Substitutions in a nanobody designed against coenzyme PQQ synthesis protein D

Target, coenzyme PQQ synthesis protein D from Eubacteriales: MKIKEGFILRKIAGEDIVVPIGNNIADFNGVIRLNESAGFLWKTLQEEISKEDLISSLIKEYEIDETLATKDVEGFLSILEEHKAIEGI

Starting nanobody, numbered sequentially along the chain: QVQLVESGGGLVQTGGSLRLSCAASGRTSSIFSMGWFRQAPGKEREFVSSIEWSDGETFYANSVKGRFTISRDNAKNTVYLQMNSLKAEDTAVYYCAAFRIYVNEDGLLVAKNYWGQGTQVTVSS

In silico complex, binder last:
């Protein structure tokens, strides 16, 4: 799994949001807001990674249990898939 | 809520140059970026170039890098596309696009695309 080419972060109205560039502009729908943990996942997904390794990375970074980390990762991946921002899912 | 008017299209010989303009009007204060897409007959609309409104950062499709230059005039809410070294493959309808990000009446941050009607560019040998 990896973030598709042509998405960048910008601060808009005091929020960190994902913004499309290039061909992704035409298909982009809605807004992806990033809190601190979502920002960590976004940075980690700039390189190819498995869902299992992504969950493990979140557990290590925030010292949370596997059930909560799994829920957070799956929720974030669902948002990315809805906006067509992720590949290999 | 944003109107886009393209101009500058036409017929040009291979190796020639053309300059497209796109003027934005309406709710222009929340424009995040403007740019150009093109559509050749029987093909999907494809990205050409864009410019971010706040800092002037530019993006280009690989097929046009080094030949096309996007620029802006903030005072006129206008974007330009300078097209040099034109090829037959550049023949298409060129569409201006604006990507607007704003806070709606419900206090939610939203994003919306706006499109012009297009201007024809024809490159003949």
């Amino acid at each position: 799994m990896k973030i598709k080419e042509g998405f960048i972060l910008r601060k808009i109205a005091g929020e960190d949001i994902v913004v499309p560039i290039g061909n992704n502009i035409a298909d982009f729908n809605g807004v992806i807001r990033l809190n601190e943990s979502a920002g960590f996942l976004w940075k980690t997904l700039q390189e190819e990674i498995s869902k299992e390794d992504l969950i493990s990375s979140l557990i290590k970074e925030y010292e949370i249990d596997e059930t909560l980390a799994t829920k957070d990762v799956e929720g974030f991946l669902s948002i990315l898939e809805e906006h067509k921002a992720i590949e290999g899912i | 809520q944003v109107q886009l008017v393209e101009s500058g299209g036409g017929l040009v010989q291979t190796g020639g140059s053309l300059r497209l303009s796109c003027a934005a009007s309406g709710r222009t204060s929340s424009i995040f970026s403007m740019g150009w897409f093109r559509q050749a007959p029987g093909k999907e609309r494809e990205f050409v170039s864009s410019i971010e409104w706040s800092d002037g950062e530019t993006f280009y499709a690989n097929s046009v890098k080094g030949r096309f230059t996007i620029s802006r005039d903030n005072a006129k809410n206008t974007v330009y596309l300078q097209m040099n070294s034109l090829k037959a493959e550049d023949t298409a309808v060129y569409y201006c696009a604006a990507f607007r990000i704003y806070v709606n009446e419900d206090g939610l941050l939203v994003a919306k695309n706006y499109w012009g009607q297009g201007t024809q560019v024809t490159v003949s040998s």

All structures and binding effects were computed, not measured.

1. The first variant combined p.Leu109Asn and p.Asn113Val in CDR3. Leu109 had packed against target Ile17 and made a backbone hydrogen bond to Arg33, while Asn113 had touched target Ile25 and hydrogen-bonded to its backbone. Predicted binding was weaker. Asn109 bonded instead to target Glu15 and the Ile32 backbone, and Val113 stayed against Ile25, adding a backbone bond to Asn29. The loop apparently shifted, and its new contacts may not have repaid the lost nonpolar packing on Ile17.

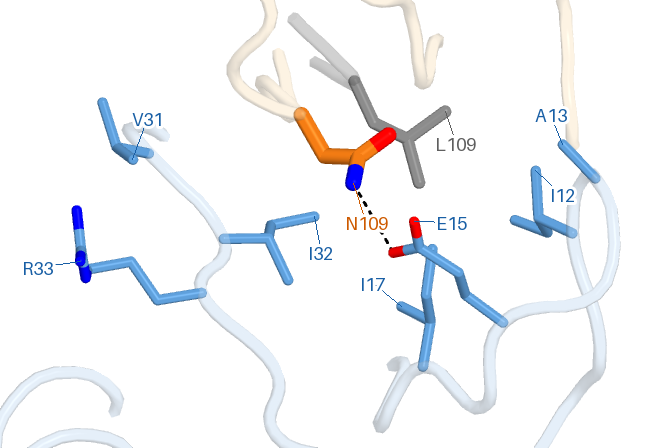
Substitution p.Leu109Asn near target Glu15, Ile17 and Arg33, with the old side chain gray, the new one orange and target residues blue. Throughout, dashed lines are the polar contacts of just the one model drawn; the text counts only contacts that most of the models share.

2. The starting sequence next received p.Phe32Trp in CDR1 and p.Ile101Leu in CDR3. Both original residues had rested on target Ile12 and Val19, and Phe32 also on Arg10. The predicted effect was strongly negative. No reliable complex emerged. Both replacements were hydrophobic, suggesting that shape mattered at this shared patch.

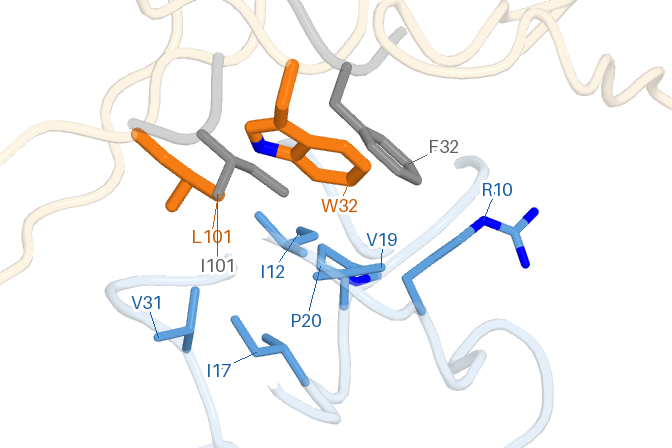
Substitutions p.Phe32Trp and p.Ile101Leu beside target Arg10, Ile12 and Val19.

3. The same two contacts with target Ile12 and Val19 were altered by p.Phe32Thr and p.Ile101Met. This variant ranked far lower, and its binding mode was uncertain. A small polar residue and a flexible chain may have covered the nonpolar strand surface poorly.

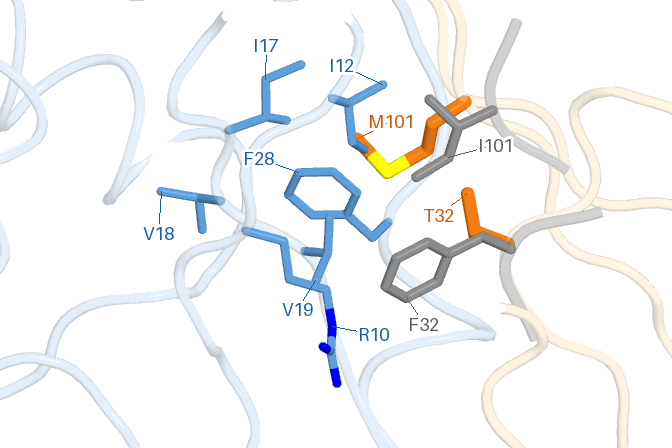
Substitutions p.Ile101Met and p.Phe32Thr near target Arg10, Ile12 and Val19.

4. Substitution p.Phe32Leu, at the contact with target Arg10, Ile12 and Val19, was paired with p.Ala111Tyr in CDR3, where alanine had grazed target Gly30 and Val31. A much weaker binder was expected. The nanobody could not be placed with confidence, so loss of the ring could not be distinguished from crowding by tyrosine.

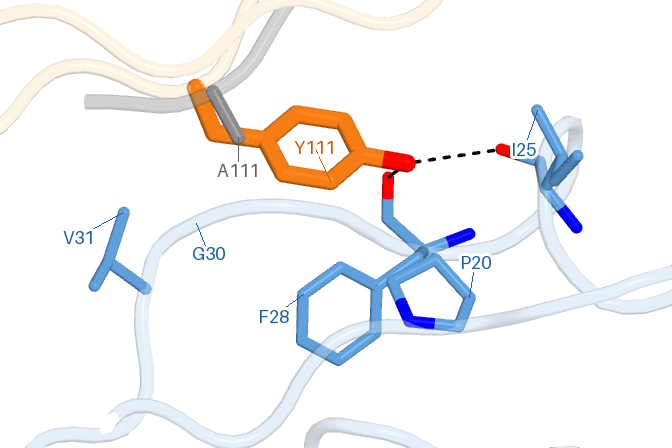
Substitution p.Ala111Tyr beside target Phe28, Gly30 and Val31.

5. In CDR3, p.Phe99Tyr changed a ring lying on target Val19, Pro20 and Ile25, and p.Leu109Arg replaced the leucine on target Ile17. The pair was predicted to be harmless but no improvement, and was not retained. Tyr99 kept only Pro20, whereas Arg109 packed against Ile17 and Val31 and formed a salt bridge with target Glu15. Gains at one position may have offset losses at the other.

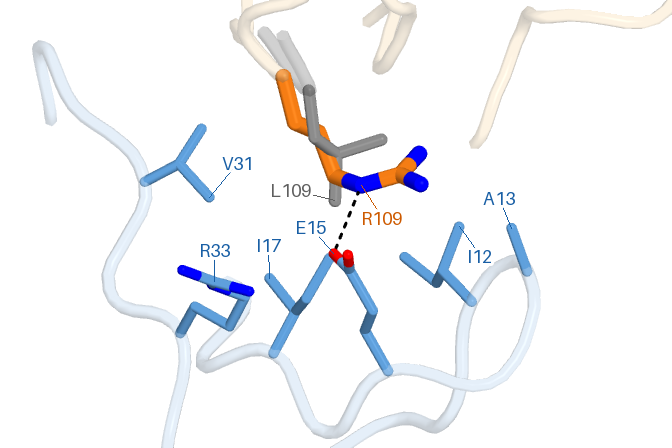
Substitution p.Leu109Arg among target Glu15, Ile17 and Val31.

6. CDR2 received p.Trp53Ile and p.Phe59Arg. Trp53 had made no persistent target contact, and Phe59 had leaned on target Ile21. Predicted binding was stronger, and this variant became the parent sequence. Ile53 likewise lacked a steady contact, while Arg59 preserved the Ile21 packing but brought a positive charge close to target Arg10. Since like charges repel, the contacts did not explain the gain.

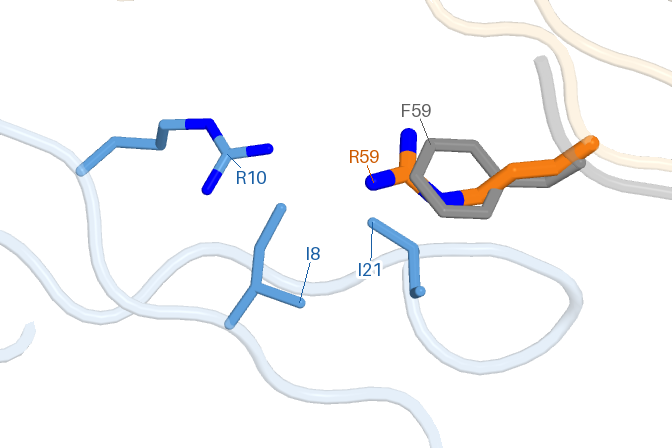
Substitution p.Phe59Arg near target Ile8, Arg10 and Ile21.

7. Substitution p.Ser33Gly removed a CDR1 side chain that had brushed target Ile25, and p.Arg59Met removed the charge beside target Arg10 and Ile21. The variant ranked lower than the parent sequence. Met59 touched Ile21 and Gly22, but binder Glu57 lost its salt bridge to Arg10, and framework Phe47 lost its backbone hydrogen bond to target Asn23. These indirect losses may have outweighed any relief of repulsion.

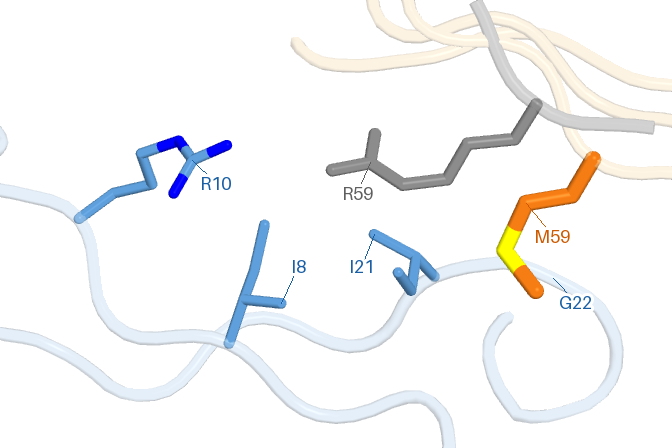
Substitution p.Arg59Met near target Arg10, Ile21 and Gly22.

8. Two partners of target Arg10 were changed by p.Phe32Gly and p.Glu52Thr: the ring had packed against it, and the CDR2 glutamate had formed a salt bridge. The combination was predicted to be very harmful, yielding no dependable model of the complex. Removing both nonpolar cover and a complementary charge probably left this site poorly held.

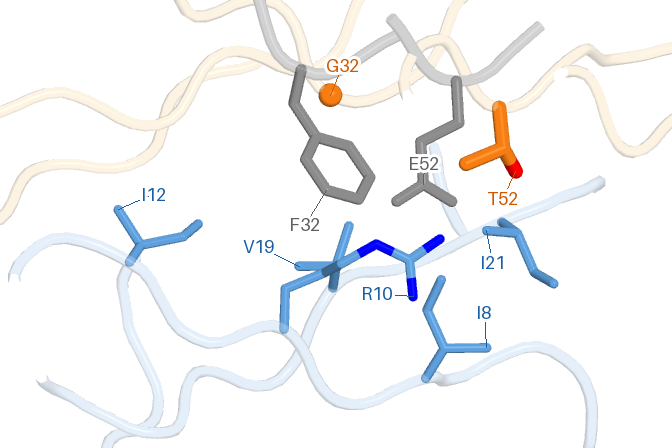
Substitutions p.Phe32Gly and p.Glu52Thr around target Arg10, Ile12 and Val19.

9. The next variant carried p.Asp55Asn in CDR2 and p.Asn113Leu in CDR3. In the parent sequence, Asp55 had only skimmed target Arg10, and Asn113 had made marginal contact with target Ile25 and Ala26. The predicted effect was positive, and both substitutions were kept. Asn55 remained peripheral, but Leu113 packed against Ile25, and binder Leu109 gained target Val31. Better hydrophobic coverage was a plausible cause, although neither substitution was tested alone.

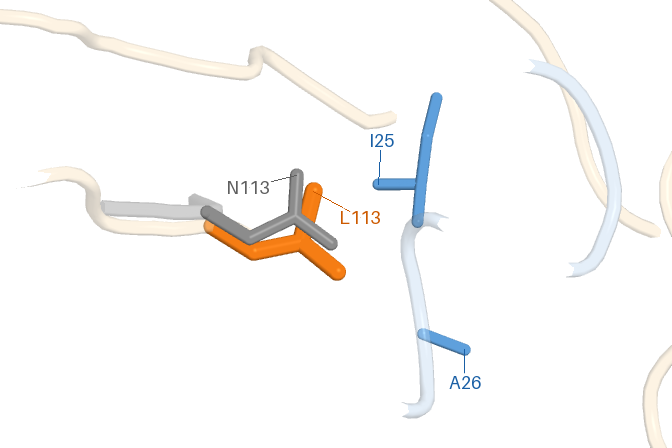
Substitution p.Asn113Leu beside target Ile25 and Ala26.

10. Substitutions p.Arg59His and p.Phe99Gly affected the contact with target Ile21 and the ring on target Val19, Pro20 and Ile25. Predicted binding was far weaker, with no trustworthy arrangement of the two proteins. Glycine may have left a cavity and loosened CDR3, though the histidine could also have contributed.

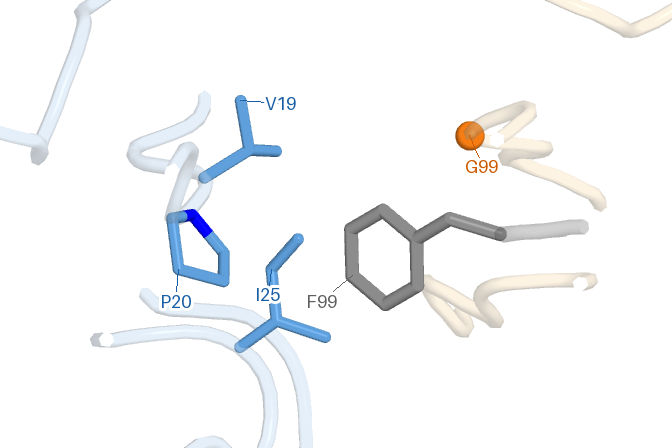
Substitution p.Phe99Gly near target Val19, Pro20 and Ile25.

11. Substitution p.Ser33Gly, at a position now without steady target contact, was combined with p.Ile101Thr, where isoleucine had spanned target Ile12 and Val19. The result was expected to be a weaker binder. Thr101 held Ile12 but lost Val19, and binder Leu109 traded target Val31 for Glu15. The shorter, more polar threonine probably suited the hydrophobic patch less well, though a cost from glycine was not excluded.

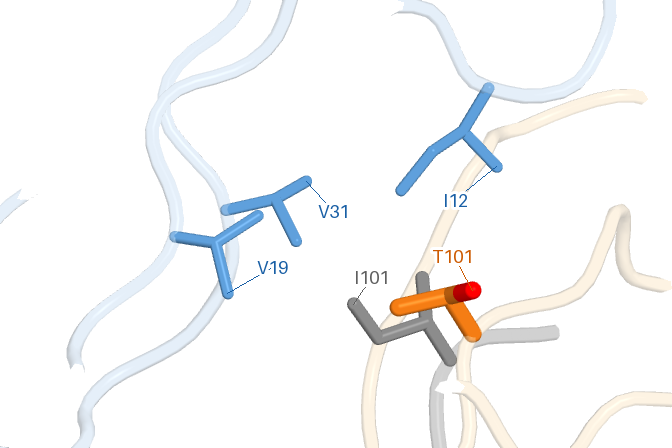
Substitution p.Ile101Thr beside target Ile12, Val19 and Val31.

12. Substitution p.Phe32Tyr added a hydroxyl to the ring on target Arg10, Ile12 and Val19, while p.Val110Glu changed a CDR3 residue with no lasting contact. The variant ranked about level, and the parent sequence stood. Tyr32 maintained the packing and hydrogen-bonded to Arg10, while Glu110 just reached target Val31. The new bond may have been offset as binder Ile101 lost Val19 and Leu109 lost Val31.

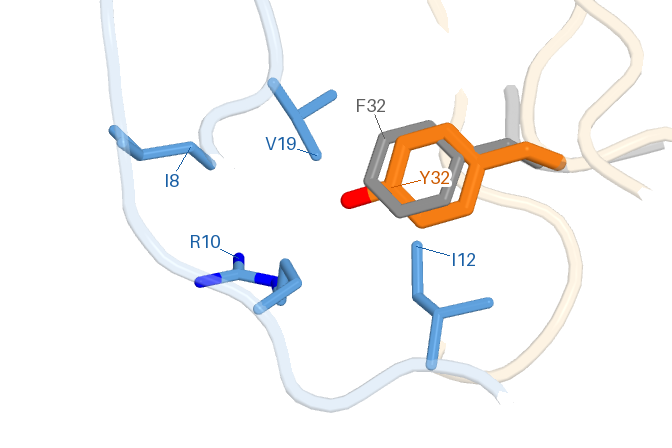
Substitution p.Phe32Tyr among target Ile8, Arg10, Ile12 and Val19.

13. Substitution p.Glu52Ser removed a salt bridge to target Arg10, and p.Phe99Met replaced the ring against target Val19, Pro20 and Ile25. Together they had a strongly negative predicted effect, and the docking geometry was unresolved. As in variant 8, losing the acidic partner of Arg10 was a plausible cause, but was not isolated.

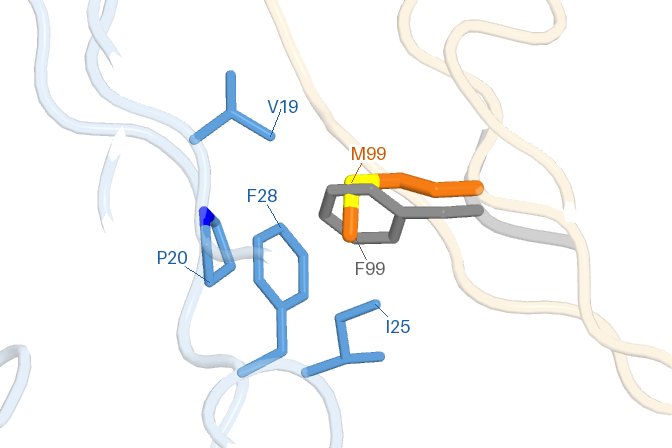
Substitution p.Phe99Met near target Val19, Pro20, Ile25 and Phe28.

14. Adjacent CDR1 residues were changed by p.Phe32Asn and p.Ser33Ala. Only the phenylalanine had been steadily engaged, with target Arg10, Ile12 and Val19. This variant ranked far below the parent sequence and gave no convincing complex. A small polar amide was probably a poor substitute for a broad nonpolar ring.

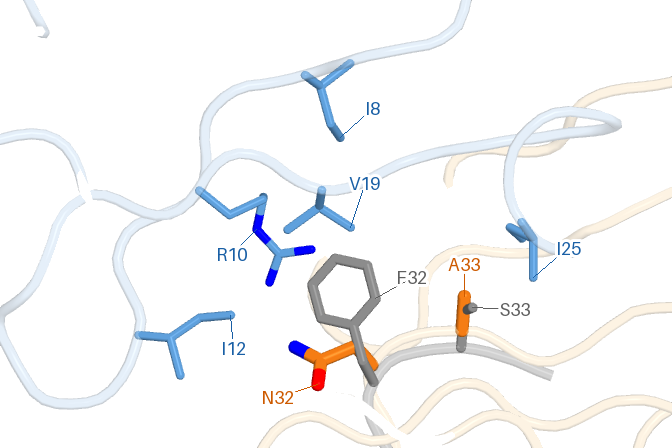
Substitutions p.Phe32Asn and p.Ser33Ala near target Arg10, Ile12, Val19 and Ile25.

15. Substitution p.Phe99Trp enlarged the ring on target Val19, Pro20 and Ile25, and p.Leu113Ile moved the branch point of another Ile25 contact. The pair was predicted to be harmful. Trp99 kept Val19 and Pro20 but exchanged Ile25 for target Phe28, while Ile113 stayed on Ile25. Binder Ile101 shifted from Val19 to Ile17, suggesting that the larger ring may have disturbed neighboring packing.

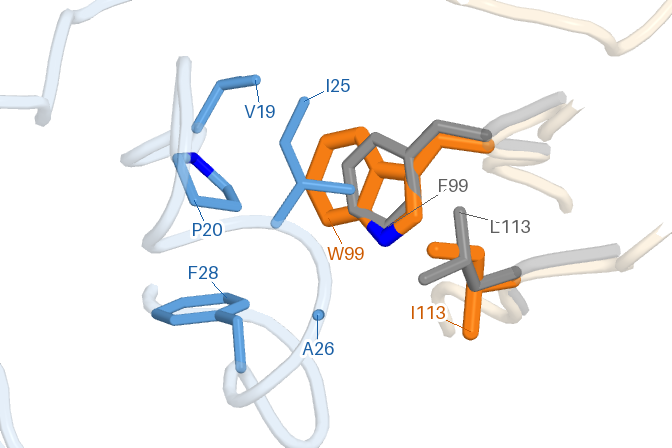
Substitutions p.Phe99Trp and p.Leu113Ile near target Val19, Pro20, Ile25 and Phe28.

16. Two CDR3 side chains were made smaller by p.Phe99Leu and p.Leu109Val. Phe99 had covered target Val19, Pro20 and Ile25, and Leu109 had touched target Ile17 and Val31. The variant was expected to be a stronger binder and became the parent sequence. Leu99 now packed against target Phe28, and Val109 kept Ile17 while restoring the backbone hydrogen bond to Arg33. Binder Leu113 also reached Phe28, and Phe32 gained target Ile8. The two compact hydrophobic residues may jointly have allowed a closer fit.

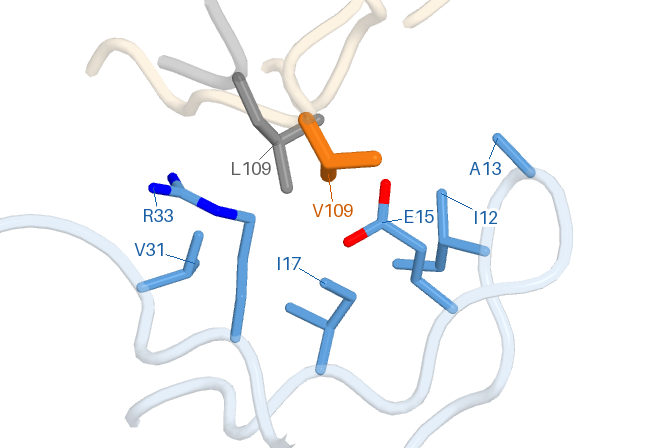
Substitution p.Leu109Val near target Ile17, Val31 and Arg33.

17. Substitution p.Phe32Leu replaced the ring now touching target Ile8, Arg10, Ile12 and Val19, and p.Val103Ile lengthened a CDR3 residue at the edge of target Ala13. Predicted binding was much weaker. Ile103 packed against Ala13, but Leu32 retained only Val19. Binder Glu52 and Glu57 both lost their salt bridges to Arg10, and Phe47 lost its bond to target Asn23. The ring may therefore have helped to position Arg10 for its acidic partners.

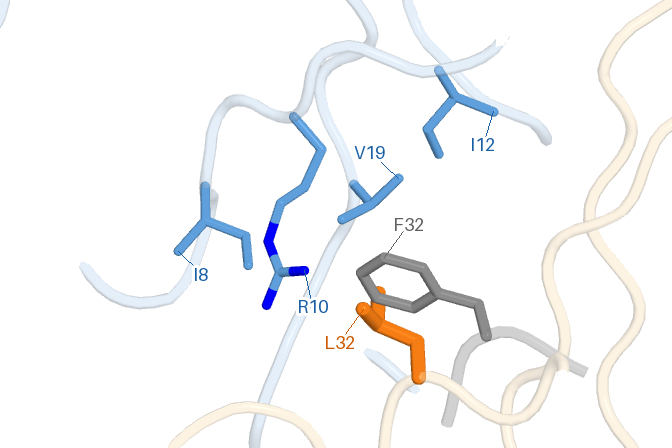
Substitution p.Phe32Leu among target Ile8, Arg10, Ile12 and Val19.

Variant 16 was the best overall, ranking far higher than the start, with a confidently predicted interface. It carried p.Trp53Ile, p.Asp55Asn, p.Phe59Arg, p.Phe99Leu, p.Leu109Val and p.Asn113Leu.

Final sequence: QVQLVESGGGLVQTGGSLRLSCAASGRTSSIFSMGWFRQAPGKEREFVSSIEISNGETRYANSVKGRFTISRDNAKNTVYLQMNSLKAEDTAVYYCAALRIYVNEDGLVVAKLYWGQGTQVTVSS

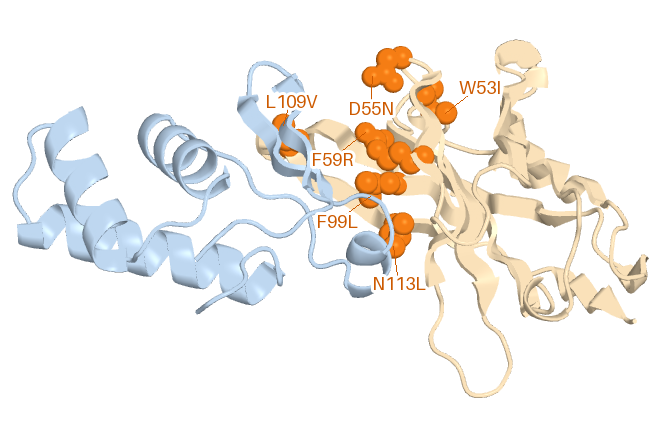
The whole final complex, with the target pale blue, the binder pale orange and side chains that differ from the start shown as orange spheres.

The predictions favored a binder that covered the target's hydrophobic strand residues and paired Arg10 with acidic side chains, here Glu52 and Glu57. Binder position 32 called for phenylalanine or tyrosine over target Ile8, Arg10, Ile12 and Val19, with Ile101 alongside. CDR3 fared best with moderately sized aliphatic residues: Leu99 on target Phe28, Val109 on Ile17, and Leu113 on Ile25 and Phe28, with Ala111 against Phe28 and Val31. Framework Phe37 and Phe47, never varied, met target Ile25 and Gly22–Asn23, respectively, while Arg59 on target Ile21 was tolerated despite its charge.

The predictions disfavored variants with tryptophan or a nonaromatic residue at binder position 32, a replacement for Glu52 or Ile101, or glycine or tryptophan at position 99. Added polar bonds did not by themselves signal a better design. Because every variant carried two substitutions, these preferences for individual positions remained inferences.